User: The target is a DUF3889 domain-containing protein from Bacillaceae, and the binder is a 92-residue minibinder.

Target sequence: MKKYFVSFMLMLALFINFQELGHAQQADYEKYGRIAMAVVKADFPNDPVRDYEYLGRKKIDNTKVEDGFRFKVQENNQLFFVTIRVNHDLTNNKLLSLTVEAQKQ

Starting design: SEVDRVEEQLRERGFSEEEIEEVLERLREALENAPERGRIVVVIDEDGSRFALAYRYRLPDGTRKRYYIFPLRDPTEDEVEALATAIAAAAR

Here is the predicted structure of the unmutated complex.
Amino acid sequence: MKKYFVSFMLMLALFINFQELGHAQQADYEKYGRIAMAVVKADFPNDPVRDYEYLGRKKIDNTKVEDGFRFKVQENNQLFFVTIRVNHDLTNNKLLSLTVEAQKQ
Amino acid sequence: SEVDRVEEQLRERGFSEEEIEEVLERLREALENAPERGRIVVVIDEDGSRFALAYRYRLPDGTRKRYYIFPLRDPTEDEVEALATAIAAAAR
């Protein structure tokens, strides 16, 4: 009985660690997506965001990457795109810079 | 100049020379790539420990671009939201 309990606890610990690793990787780019959303809402406080898309990650150098996010923002009855690109450092998760590009009409 | 104004504000708030030079280097790099008529918006949070710089300009086709620099420490999501809101308010 004790032998099976220890094996169960080891399996549970491995499962927990595996989930944390997966969440950290998913949270990495999702964190920056939430940051991008906050910037869009600040720039367009009265215009609902209807959708967003992750555009992928571009390697800038050995430690820095750029994540792209495109938002569909509604002004009255028309949609337009706001593109956010987030430059961050993979070694320390430091947010370095962010660009906003929006075109109405 | 806006660069001189930013430097003076950082010194008044007690930032180290190394921190000031890092900020100014990134600001100069941003300005080299921006149209001459861009506008710099500087927001420093209430305790003076964090800030963001934004550089805004508009392309002839009506596209608006904004560049944010977070030079001193990694902000949380809530801190970025607050800074972006303050920058948007200051830019209006």
């Amino acid at each position: 009985m004790k032998k099976y309990f220890v094996s169960f606890m080891l399996m549970l610990a491995l499962f927990i660690n595996f989930q944390e690793l997966g969440h950290a990787q998913q949270a990495d780019y999702e964190k920056y997506g939430r940051i991008a959303m906050a910037v869009v809402k600040a720039d367009f406080p009265n215009d609902p965001v209807r959708d967003y898309e992750y555009l992928g990650r571009k390697k800038i150098d050995n430690t820095k990457v750029e994540d792209g996010f495109r938002f569909k923002v509604q002004e009255n009855n028309q949609l337009f795109f706001v593109t956010i690109r987030v430059n961050h450092d993979l070694t320390n998760n430091k947010l370095l810079s962010l660009t906003v590009e929006a075109q109405k009409q | 100049s806006e660069v001189d104004r930013v430097e003076e504000q950082l010194r008044e708030r007690g930032f180290s020379e190394e921190e000031i030079e890092e900020v100014l280097e990134r600001l100069r790099e941003a300005l080299e790539n921006a149209p001459e008529r861009g506008r710099i918006v500087v927001v420093i949070d209430e305790d003076g420990s964090r800030f963001a710089l934004a550089y805004r300009y508009r392309l002839p086709d009506g596209t608006r671009k904004r560049y944010y620099i977070f030079p001193l420490r990694d902000p949380t999501e809530d801190e970025v939201e607050a800074l972006a809101t303050a920058i948007a308010a200051a830019a209006r």

How does the binder sit?

Model: Its third strand pairs with the target's strand through backbone hydrogen bonds to Leu98, Val100 and Ala102. The following loop runs past the target's Lys94 to Leu96, and the binder's third helix lies against the target helix bearing Arg34, Ile35, Ala38 and Val39. All structures and effects here are computed rather than measured, with each outcome resting on how a predicted interface is rated.

User: What does mutating the binder's leucine 72 to glycine do?

Model: Leu72, in the loop, only grazes the target's Lys94. The mutant ranks far higher and becomes the baseline. Gly72 takes over from Pro71 in making a backbone hydrogen bond to Lys94, and the binder's Tyr68 gains a hydrogen bond to the target's Asp43. Glycine's flexibility probably lets the loop settle more comfortably.

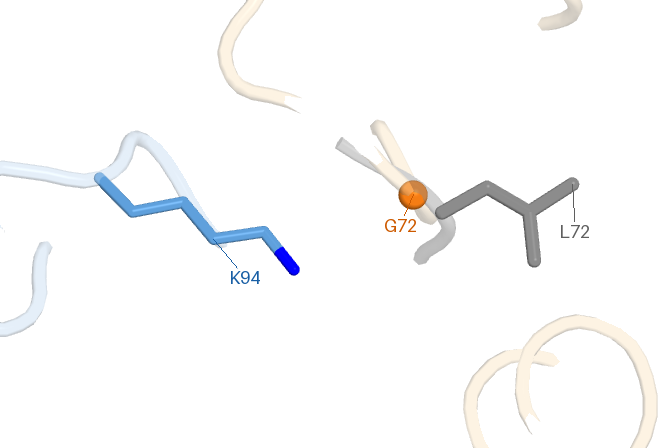
Leucine 72 to glycine beside Lys94, with the old side chain gray, the new one orange and target residues blue. Dashes in these pictures mark polar contacts in a single prediction; the description keeps to bonds found in a majority of the models.

User: And arginine 66 to leucine?

Model: Arg66, on the pairing strand, forms a salt bridge with the target's Asp43 and a backbone bond with Val100. Predicted affinity is about the same, so the baseline stays. Leu66 keeps the backbone bond and packs on Val100, suggesting that the salt bridge is dispensable.

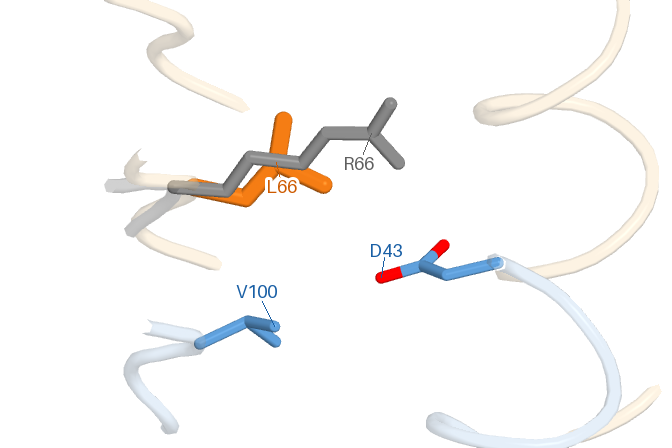
Arginine 66 to leucine, with the target's Asp43 and Val100.

User: What about phenylalanine 70 to leucine?

Model: This loop residue rests on the target's Leu95 and bonds to the backbone of Leu96. The mutant ranks far lower and is dropped. No reliable binding arrangement emerges, so there are no new contacts to read, but leucine may be too small to replace the broad ring.

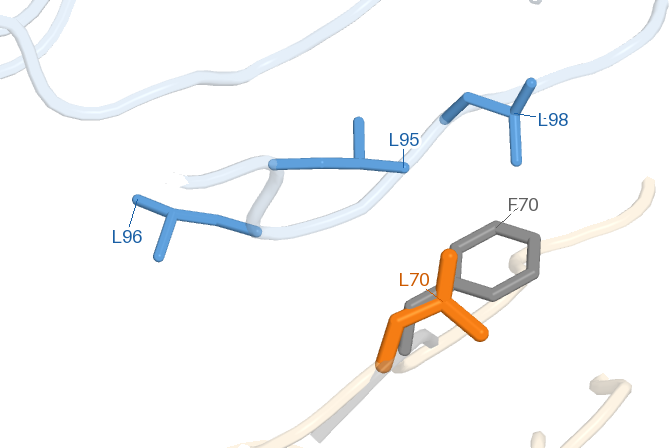
Phenylalanine 70 to leucine, with the target's Leu95, Leu96 and Leu98.

User: How does tyrosine 68 to arginine fare?

Model: From the strand, Tyr68 packs against the target's Val39, Leu98 and Val100, bonds to Leu98's backbone and hydrogen-bonds to Asp43. Predicted affinity is far lower, and tyrosine stays. Arg68 forms a salt bridge with Asp43 and keeps the backbone bond, but the packing disappears, the binder shifts, and its Phe70 loses the bond to Leu96. A charged group probably suits this greasy patch poorly.

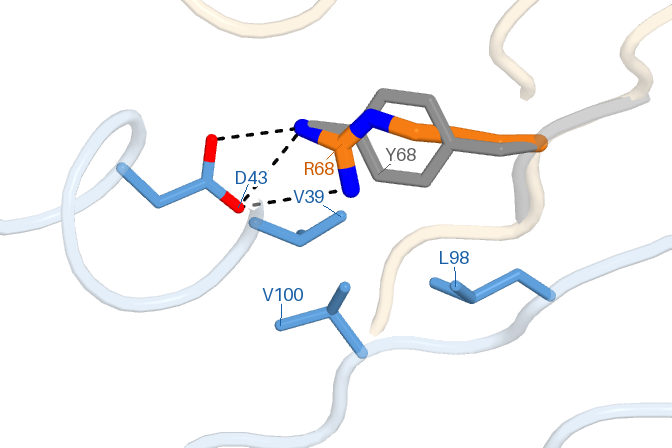
Tyrosine 68 to arginine, with the target's Val39, Asp43, Leu98 and Val100.

User: Suppose we change phenylalanine 70 to tyrosine.

Model: Against phenylalanine, with its Leu95 packing and Leu96 backbone bond, the mutant ranks about level and is not kept. Tyr70 preserves both contacts and also touches the target's Ser97, though the binder's Arg26 leaves Leu96 and Tyr68 lets go of Asp43. Since tyrosine is tolerated and leucine is not, the aromatic ring seems to matter.

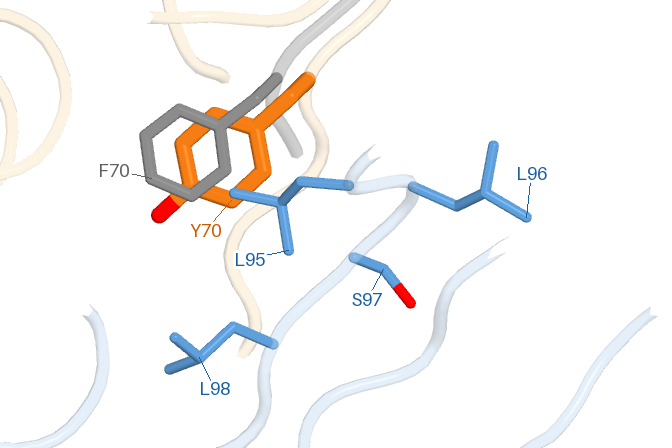
Phenylalanine 70 to tyrosine, with the target's Leu95, Leu96, Ser97 and Leu98.

User: What happens with glutamate 77 to lysine?

Model: Glu77, in the third helix, makes a salt bridge with the target's Arg34. Reversing the charge leaves predicted affinity essentially unchanged, and the baseline stands. Lys77 lies against Arg34, Ile35 and Ala38, so packing by its long chain may offset the lost bridge.

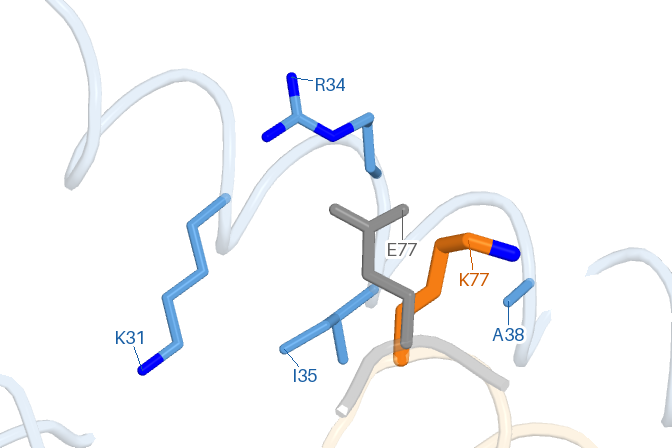
Glutamate 77 to lysine, with the target's Lys31, Arg34, Ile35 and Ala38.

User: And tyrosine 68 to lysine?

Model: This again replaces the ring that covers the target's Val39, Leu98 and Val100 and reaches Asp43. The mutant ranks far lower and is discarded. The prediction finds no dependable placement for the binder. As with arginine, positive charge on a hydrophobic surface is the likely problem.

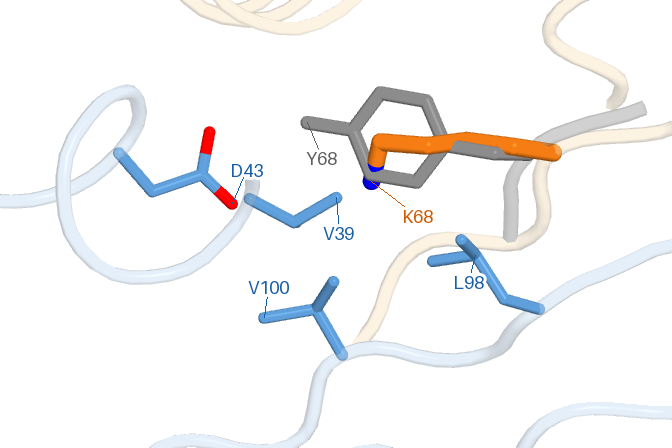
Tyrosine 68 to lysine, with the target's Val39, Asp43, Leu98 and Val100.

User: What does valine 23 to alanine do?

Model: Val23, in the binder's second helix, has no consistent contact with the target. Predicted affinity is higher, making this the new baseline. Ala23 makes no steady contact either. Elsewhere, the binder's Asp74 now packs on Leu95 and Val80 on Ala38, while Phe70 loses its Leu96 bond and Ala84 leaves Val39. These exchanges don't clearly explain the gain, which may come from repacking within the binder.

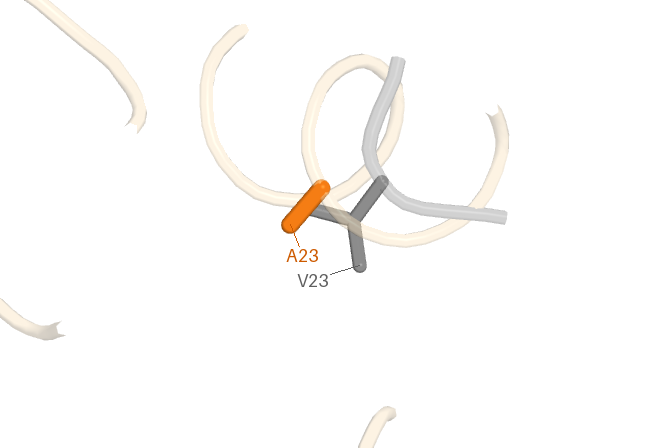
Valine 23 to alanine, with no target residue near enough to draw.

User: How about proline 71 to tryptophan?

Model: Pro71, in the loop, just brushes the target's Lys94. This mutant ranks lower, so proline remains. Trp71 finds no lasting contact. The binder's Phe70 and Ala84 regain their lost contacts, but its Glu22 loses a salt bridge to Lys94, Tyr68 its bond to Asp43, and Asp74 its packing on Leu95. Proline may help by holding the loop's shape.

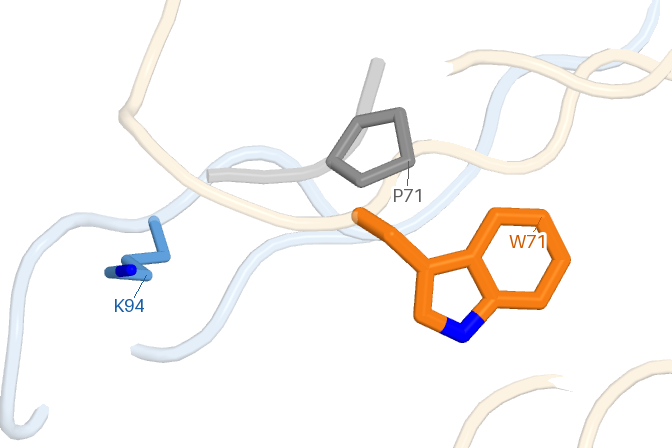
Proline 71 to tryptophan, beside the target's Lys94.

User: And arginine 73 to phenylalanine?

Model: Arg73 is another loop residue in only glancing contact with the target's Lys94. The ranking hardly moves, and the baseline holds. Phe73 bonds to Leu95's backbone, the binder's Phe70 regains its Leu96 bond, and Tyr67 packs on Ser97. However, the binder's Glu22, Gly72 and Asp74 lose contacts with Lys94, so gains and losses plausibly cancel.

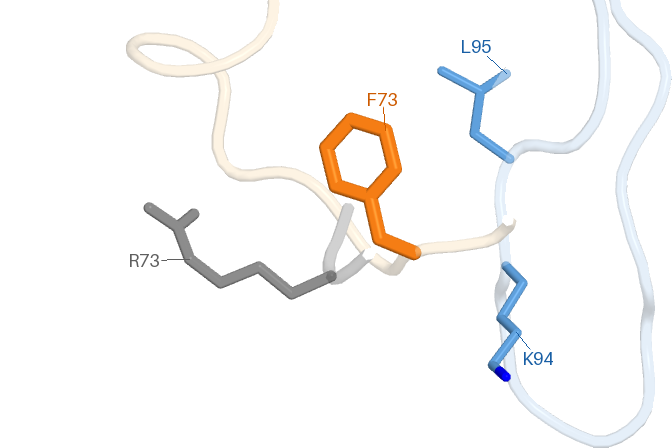
Arginine 73 to phenylalanine, with the target's Lys94 and Leu95.

User: What about tyrosine 68 to isoleucine?

Model: Tyr68 still spans the target's Val39, Leu98 and Val100 and hydrogen-bonds to Asp43. The mutant ranks higher and takes over as the baseline. Ile68 keeps only the packing and backbone bond with Leu98. Nearby, the binder's Tyr67 packs on and hydrogen-bonds to Ser97, and Phe70 recovers its Leu96 bond, although Asp74 loses its packing on Leu95 and Val80 on Ala38. Isoleucine is hydrophobic and favors strands, so it may improve the pairing while covering less surface.

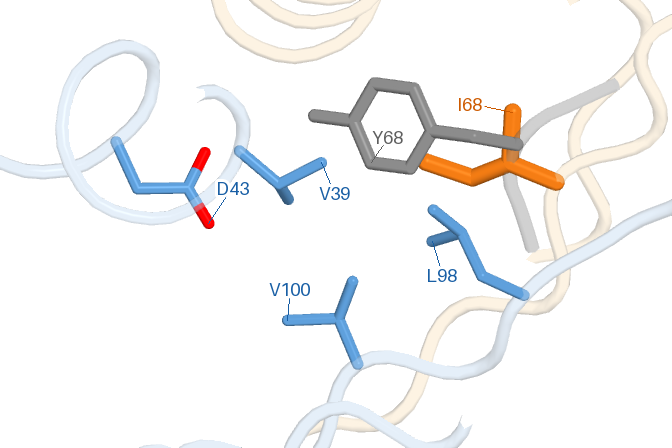
Tyrosine 68 to isoleucine, with the target's Val39, Asp43, Leu98 and Val100.

User: Then isoleucine 68 to histidine?

Model: Ile68 sits against the target's Leu98 and bonds to its backbone. With histidine, predicted affinity is lower, so isoleucine stays. His68 makes the same contacts, which therefore don't explain the drop. Its more polar ring may suit the patch less well, and the binder's Arg64 now approaches the like-charged Lys104 of the target.

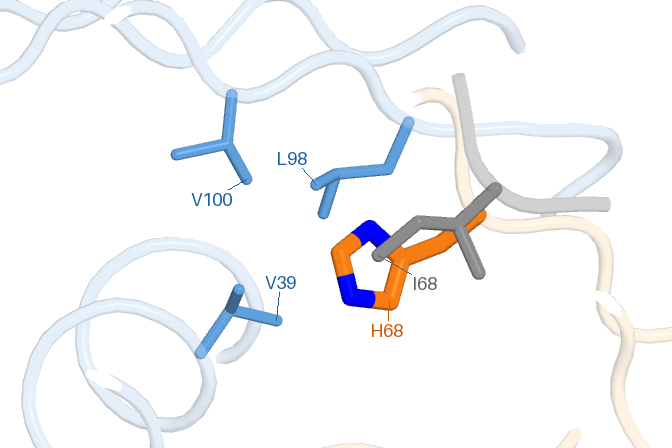
Isoleucine 68 to histidine, with the target's Val39, Leu98 and Val100.

User: What comes of threonine 85 to glutamate?

Model: Thr85, in the third helix, scarcely reaches the target's Ala42. The mutant ranks about the same and is set aside. The longer Glu85 packs on Ala42, but the binder's Val80 loses touch with Ile35, which looks like an even trade.

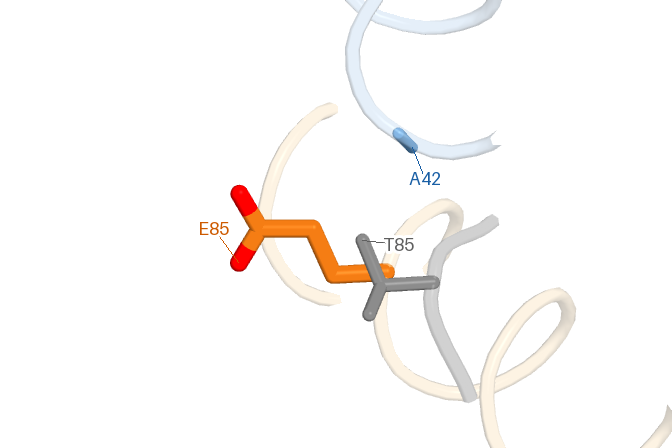
Threonine 85 to glutamate, beside the target's Ala42.

User: And glutamate 81 to arginine?

Model: Glu81, on the same helix, leans on the target's Ala38 and Lys41. Predicted affinity holds steady, as does the baseline. Arg81 retains only the Ala38 contact, suggesting that neither the charge nor touching Lys41 counts for much.

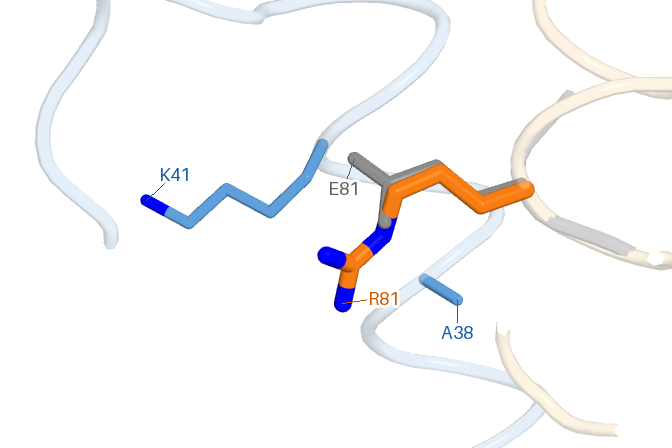
Glutamate 81 to arginine, with the target's Ala38 and Lys41.

User: How does arginine 66 to glutamate compare?

Model: Arg66 bridges to the target's Asp43, and both packs on Val100 and bonds to its backbone. The two designs rank about equally, so arginine is retained. Glu66 puts a negative charge near Asp43 but keeps both Val100 contacts. Together with the leucine mutant, this suggests that strand pairing matters more here than charge.

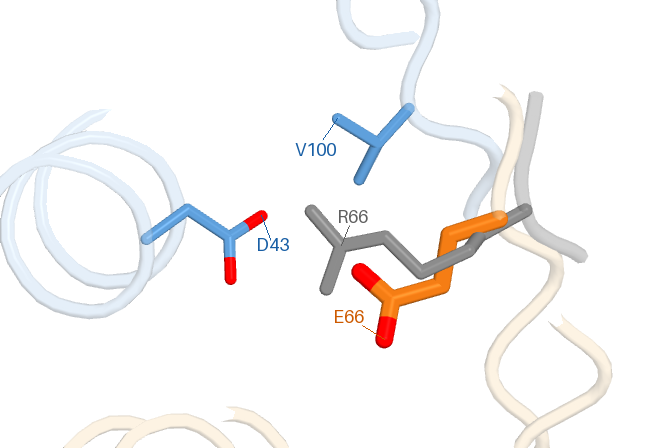
Arginine 66 to glutamate, with the target's Asp43 and Val100.

User: What about alanine 30 to valine?

Model: Ala30, in the binder's second helix, makes no regular contact with the target. Predicted affinity shows no real change, and alanine stays. Val30 also remains clear of the interface, and the binder apparently accommodates the extra bulk.

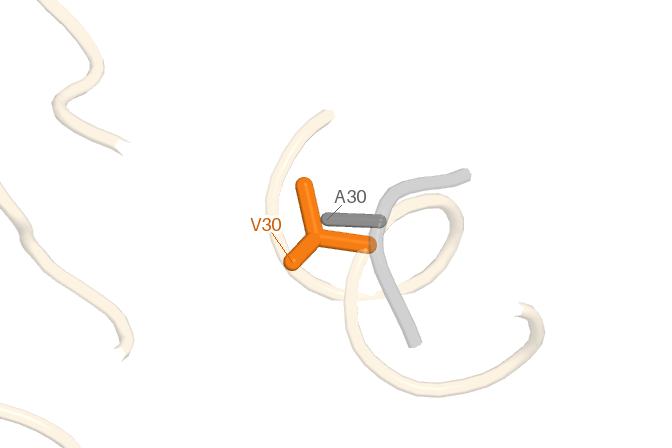
Alanine 30 to valine, with no target residue near enough to draw.

User: Which design comes out best overall?

Model: The one combining leucine 72 to glycine, valine 23 to alanine and tyrosine 68 to isoleucine. It ranks far higher than the start, and its interface is predicted with confidence.

Final design: SEVDRVEEQLRERGFSEEEIEEALERLREALENAPERGRIVVVIDEDGSRFALAYRYRLPDGTRKRYIIFPGRDPTEDEVEALATAIAAAAR

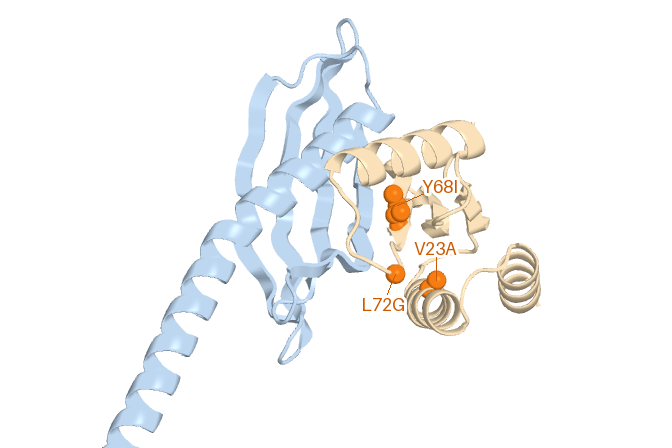
The final complex, with the target pale blue, the binder pale orange and side chains that differ from the start as orange spheres.

User: So what does this target want from a binder?

Model: The predictions favor a strand and loop that pair with the target's backbone at Leu96, Leu98, Val100 and Ala102. Binder position 68 does best with a branched hydrophobic side chain against Leu98, and position 70 with an aromatic ring against Leu95. Near the target's Lys94, they favor glycine at binder position 72 and keeping proline at 71. Away from the interface, alanine is preferred to valine at 23.

The binder's third helix covers the target's Arg34, Ile35, Ala38 and Val39, but charge at binder positions 77 and 81, as at 66 on the strand, appears negotiable when changed singly. The choices to avoid are arginine or lysine at 68 and leucine at 70, followed by histidine at 68 and tryptophan at 71.